Sequence edits in a minibinder against a Roseobacteraceae head decoration protein

Target, head decoration protein from Roseobacteraceae: MAFFADTILDAGLQYLRDKVNEMHITSAEATTYTEATSTLTLANKAAPALSAQADYGGAGAGRKVEVATFTDGTVTATGTGSHYALVDTVGLELVATGALSATQALTNGNPLSLTQALPLVLNDAVAI

Starting binder: SEELAKLFEDKFQKAAKKNKNKPVYEIWLEALLQTVAEYLNLDVDDLRKEAKKIIKKKKDKDEDGPSEGSIMKPGFQAAFQYLMGKLLKALQQ

Backbone model:
Amino acid sequence: MAFFADTILDAGLQYLRDKVNEMHITSAEATTYTEATSTLTLANKAAPALSAQADYGGAGAGRKVEVATFTDGTVTATGTGSHYALVDTVGLELVATGALSATQALTNGNPLSLTQALPLVLNDAVAI
Amino acid sequence: SEELAKLFEDKFQKAAKKNKNKPVYEIWLEALLQTVAEYLNLDVDDLRKEAKKIIKKKKDKDEDGPSEGSIMKPGFQAAFQYLMGKLLKALQQ
């Protein structure tokens, strides 16, 4: 199989694992660190756990890391979450964003839970 | 090959230092560009121009949403495919 492609994808995922120290749920896709952490944020989870790199066998086969499940995140504003953002709060860097599989109504004062691991996928170009 | 993977990892670290405020897929693409250019002795500026054309064309014609969980935008996926194709063809010879 494409060992070289896996190694390249894993290097990108390792950067993500090394940098990410906060996850936000946002009301639209953030394009900057400030949007992710202030303007658009509805909820956050500090120090989310990211898994080791693994095969991703869905459409567009590739590699993944997953944000592990949690129950102790914080909703900070009432609204409809549609996206996530992964950031580095030390470097003030927006590392990755993506759409949630479904929108989620959030109410300020409730905890934020992730009840299924969230895959962060880099697709293999050879697997079209 | 492990030699090519080590070259990519070196290029990735250099690209990450230069591009701290960019999405990971842009850093990754630049590292791949540099790896392809060095491994195949090609002009990196020519490769970058071609990659940019591919990104623009795919963005204009094929704006399907990303696959489930994907953090790579469609235009960048196409540019990645182009660059990886060059390496894979060379490795199979």

All structures and binding effects described here were computed, not measured.

1. The first candidate changed binder E to F at position 9 and L to I at position 88. Computed binding was about the same. In the first helix, F9 rested against target A11, which the glutamate had only grazed, while residue 88 in the fourth helix exchanged target V126 for M1. Neither edit was kept, and the starting binder remained the parent sequence.

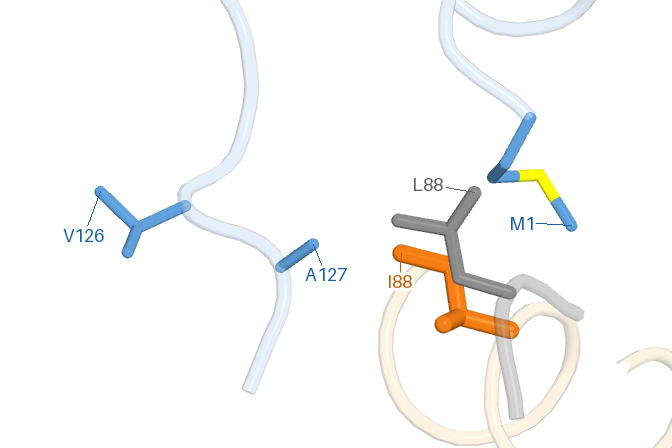
L to I at binder position 88 near target M1, V126 and A127, with the old side chain gray, the new one orange and target residues blue. In every panel, a dashed line is a polar contact in that particular model; the text follows the consensus of the predictions, so the two can differ.

2. The edits were E to D at position 2, L to I at position 4 and V to M at position 24. The modelled interface improved greatly. D2 made no lasting contact, and I4 lay against target F4 as the leucine had. In the second helix, M24 retained target G12 and Y15, reached L16 and L122, and formed a backbone hydrogen bond with V95. The longer, flexible side chain plausibly filled space between the target's helix and strands, although it was not tested alone. This candidate became the parent sequence.

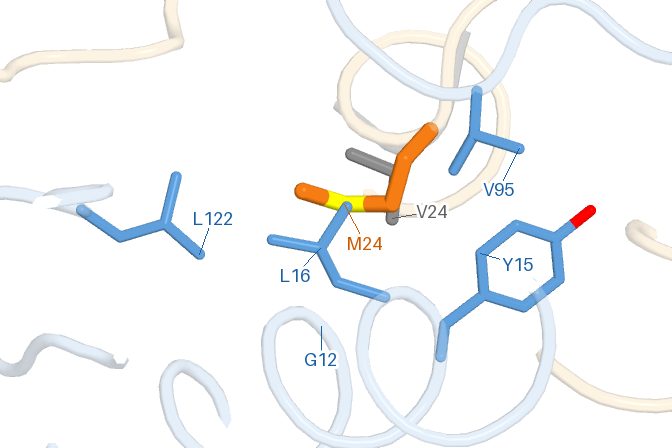
V to M at binder position 24, with target G12, Y15, L16, V95 and L122.

3. With S to A at position 1 and E to D at position 68, predicted affinity was lower. Binder residue 1 only brushed target F4 in either form. In the binder loop, D68 formed a hydrogen bond with the backbone of target Y56, which E68 had scarcely reached. These contacts did not explain the decline, and both edits were dropped.

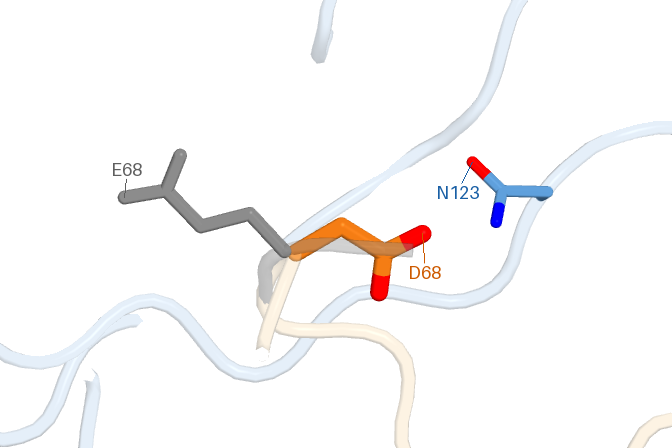
E to D at binder position 68, with target N123.

4. This candidate combined F to E at position 12, P to F at position 23 and M to I at position 84. Computed binding fell sharply, and no reliable complex was predicted. In the parent sequence, F12 covered target A11, G12 and Y15, M84 met F4, A5 and A125, and P23 was marginal. A carboxylate on that largely nonpolar helix face was a likely liability, but the other edits could have contributed. None was retained.

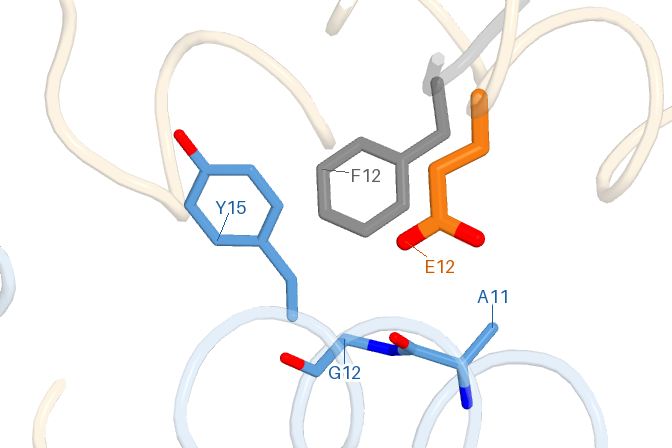
F to E at binder position 12, with target A11, G12 and Y15.

5. Changing F to L at position 8 and L to E at position 88 made the modelled interface deteriorate severely, leaving the binder's placement uncertain. Binder F8 had lain across target I8 and A11, and L88 against target M1. Both the smaller side chain and the new charge could have weakened hydrophobic packing. The parent sequence was unchanged.

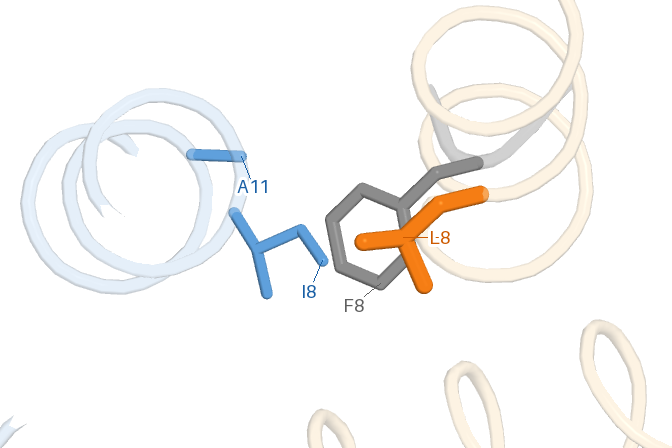
F to L at binder position 8, with target I8 and A11.

6. The next edits were E to I at position 68, I to V at position 71 and Q to L at position 77. Predicted affinity was much lower. I68 stayed peripheral. V71 kept its backbone hydrogen bond with target V121 and its contacts with L120 and L122, but exchanged L16 for A96. Leucine at 77, lacking a side-chain amide, lost the hydrogen bond to the backbone of target D124. That loss or the shorter valine may have been responsible, and the candidate was discarded.

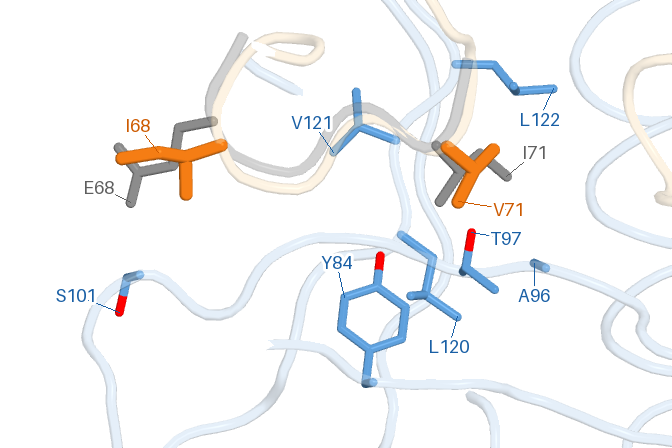
I to V at binder position 71 and E to I at 68, with target residues including S101, L120, V121 and L122.

7. The binder received A to G at position 5, I to Y at position 71 and M to E at position 72. Computed binding went down steeply, with no dependable binding mode. I71 and M72 had both contacted target L122, where a bulky phenol and an adjacent charge may have fitted poorly. A5 had little contact with the target, but glycine could have loosened the first helix. The edits were not kept.

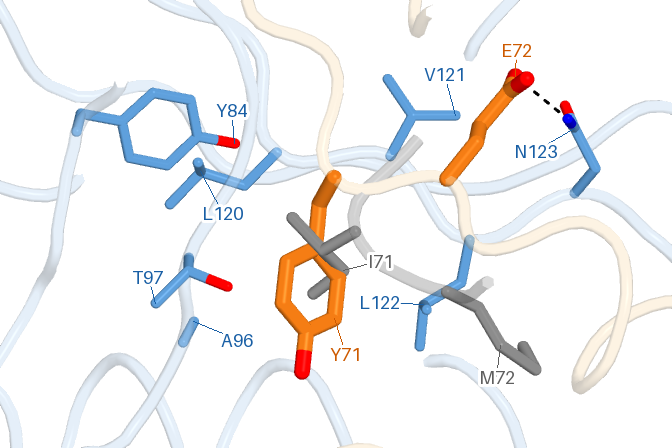
I to Y at binder position 71 and M to E at 72, with target residues including L120, V121 and L122.

8. After F to G at position 8 and E to L at position 9, the modelled interface deteriorated greatly and the complex could not be placed with confidence. Glycine removed the ring that had covered target I8 and A11, and it generally destabilizes helices. Leucine at 9, where the glutamate had only skimmed target A11, did not rescue the candidate, which was set aside.

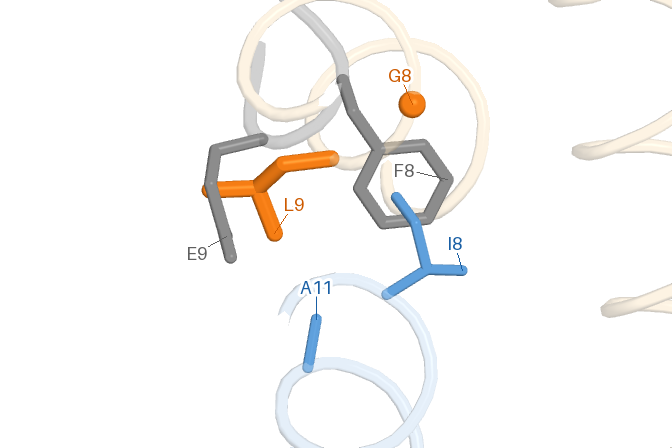
F to G at binder position 8 and E to L at 9, with target I8 and A11.

9. F to E at position 8 was paired with P to V at position 23. Predicted affinity was far lower, again without a reliable arrangement of the chains. Binder P23 had been only loosely near target L94 and V95, so the likelier cause was a charge in place of the ring against target I8 and A11, which offer it no polar side chain. The parent sequence stood.

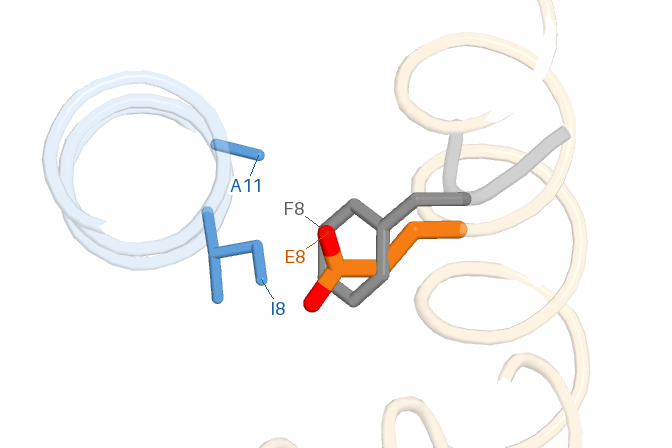
F to E at binder position 8, with target I8 and A11.

10. This candidate carried F to W at position 12, M to S at position 24 and F to L at position 80. Computed binding dropped heavily, and no trustworthy complex emerged. Tryptophan may have crowded target A11, G12 and Y15, serine was probably too short to reach L16 and L122, and leucine offered less surface to L9, D124 and A125. These effects could not be separated, and all three edits were dropped.

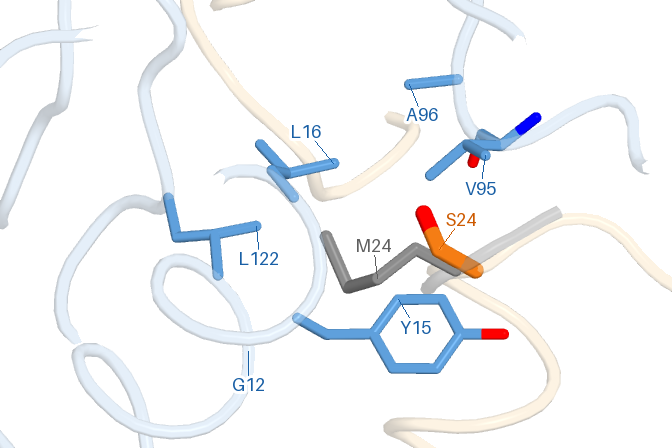
M to S at binder position 24, laid onto the earlier design's pose, with target residues including Y15, L16 and L122.

11. With K to H at position 11 and I to L at position 71, predicted affinity was much higher. Residue 11 had no persistent target contact before or after. L71 kept the backbone hydrogen bond with target V121 and, giving up L16, lay along L120, V121 and L122. Elsewhere, binder W28 gained target L122, P66 gained N123 and S67 gained Y56. Moving the side-chain branch away from the backbone may have seated the loop better on the strand, though an indirect effect of H11 remained possible. Both edits entered the parent sequence.

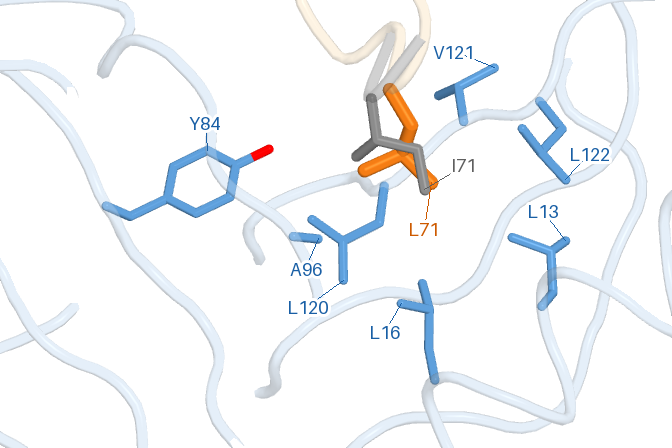
I to L at binder position 71, with target residues including L16, L120, V121 and L122.

12. The edits E to A at position 68 and L to K at position 88 sent computed binding far down. Residue 68 was marginal in both forms. K88 kept target M1 but lost F4, suggesting that lysine was a poor substitute against the aromatic ring. The contacts just gained by binder W28, P66 and S67 also disappeared. Neither edit was adopted.

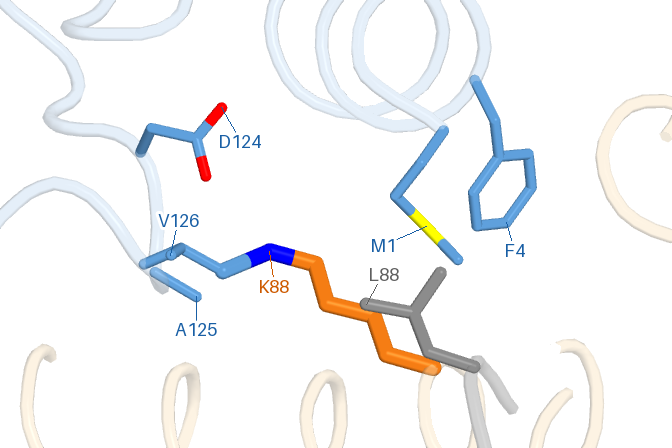
L to K at binder position 88, with target residues including M1, F4 and V126.

13. Here the edits were F to M at position 8, N to V at position 21 and L to F at position 87. The modelled interface deteriorated markedly. M8 only grazed target I8 and A11, and residue 21 stayed clear of the target. Binder F87, L32 and M84 gained contact with target I8, while M24 exchanged target L122 for V95. The added packing apparently did not make up for the lost ring, and the candidate was discarded.

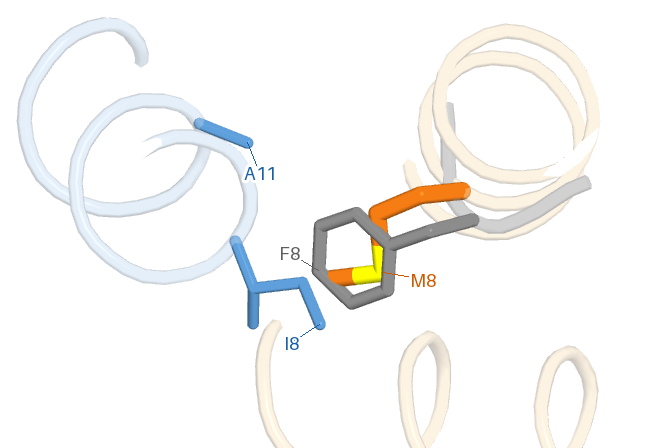
F to M at binder position 8, with target I8 and A11.

14. For I to V at position 4 together with F to W at position 8, predicted affinity was far lower and the binding mode was unresolved. Valine offered less surface to target F4, and tryptophan may have been too large for the site at target I8 and A11. Preserving aromatic character was not enough in this combination, which was not kept.

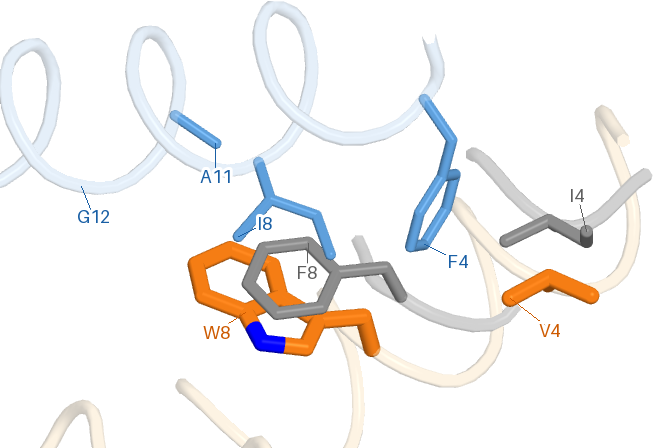
F to W at binder position 8 and I to V at 4, with target F4, I8, A11 and G12.

15. I to L at position 4 and M to V at position 24 restored the starting residues, and computed binding went down substantially. L4 still met target F4. V24 held target G12, Y15 and the backbone hydrogen bond with V95, but no longer reached L16 or L122. Binder W28 lost target G12 and L122, and binder L91 lost F4. This pointed to methionine's reach, not the backbone bond, as its advantage, although position 4 changed too. I4 and M24 were retained.

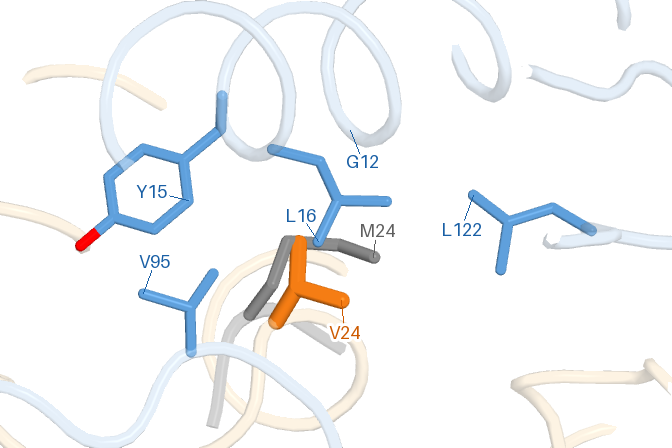
M to V at binder position 24, with target G12, Y15, L16, V95 and L122.

16. The candidate with F to M at position 8 and P to T at position 23 had much lower predicted affinity. M8 contacted target I8 but not A11, and T23 was as distant a partner for target L94 and V95 as proline had been. Binder P66 and S67 lost their contacts with N123 and Y56. As in candidate 13, methionine seemed to cover the target helix less well than phenylalanine. The parent sequence was kept.

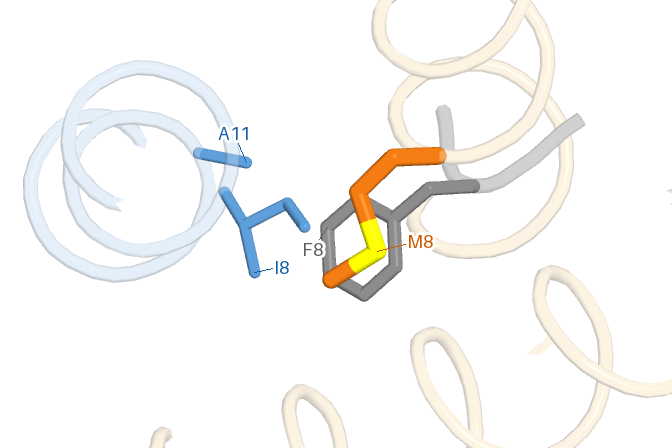
F to M at binder position 8, with target I8 and A11.

17. With P to M at position 23 and Q to N at position 81, the modelled interface improved. M23 lay along the target strand at L94, V95 and A96, which proline had hardly reached. The shorter N81 kept target A125, added V126 and formed a hydrogen bond with its backbone. Binder L87 gained target F4, while the P66 and S67 contacts were lost. Either edit could have supplied the benefit, and both were carried forward.

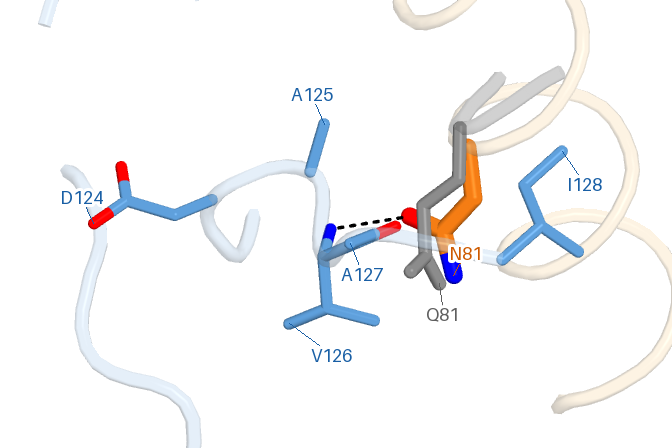
Q to N at binder position 81, with target D124, A125, V126, A127 and I128.

Candidate 17 was the best overall, with a confidently modelled interface and far higher predicted affinity than the starting binder. It carried D2, I4, H11, M23, M24, L71 and N81.

Final binder: SDEIAKLFEDHFQKAAKKNKNKMMYEIWLEALLQTVAEYLNLDVDDLRKEAKKIIKKKKDKDEDGPSEGSLMKPGFQAAFNYLMGKLLKALQQ

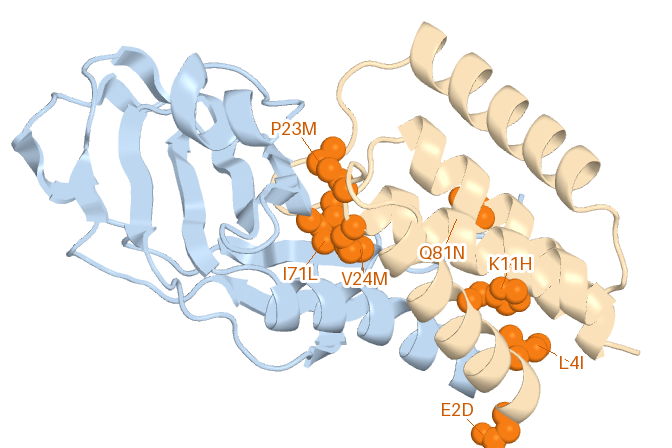
The final complex, with the target pale blue, the binder pale orange and side chains that differ from the start as orange spheres.

Overall, the predictions favored nonpolar coverage of the target's N-terminal helix. Binder F8 and F12 covered target I8, A11, G12 and Y15; W28 contacted I8, L9, G12 and L122 and hydrogen-bonded to the I8 backbone; and I4, M84, L87, L88 and L91 surrounded target F4. Long, flexible side chains suited binder positions 23 and 24, with M23 on target L94 to A96 and M24 reaching L16 and L122. In the loop, the favored arrangement had leucine at 71 along target L120 to L122, with the backbones of G69 and L71 bonded to V121. Binder Q77 and N81 supplied amides for the backbones of target D124 and V126, and K73 formed a salt bridge with target E29.

The predictions disfavored candidates that replaced F8 or F12, shortened M24, put valine or tyrosine at 71, or placed charge at binder positions 8, 12, 72 or 88. Because edits always came in combination, these preferences remained inferences, best supported for phenylalanine at position 8.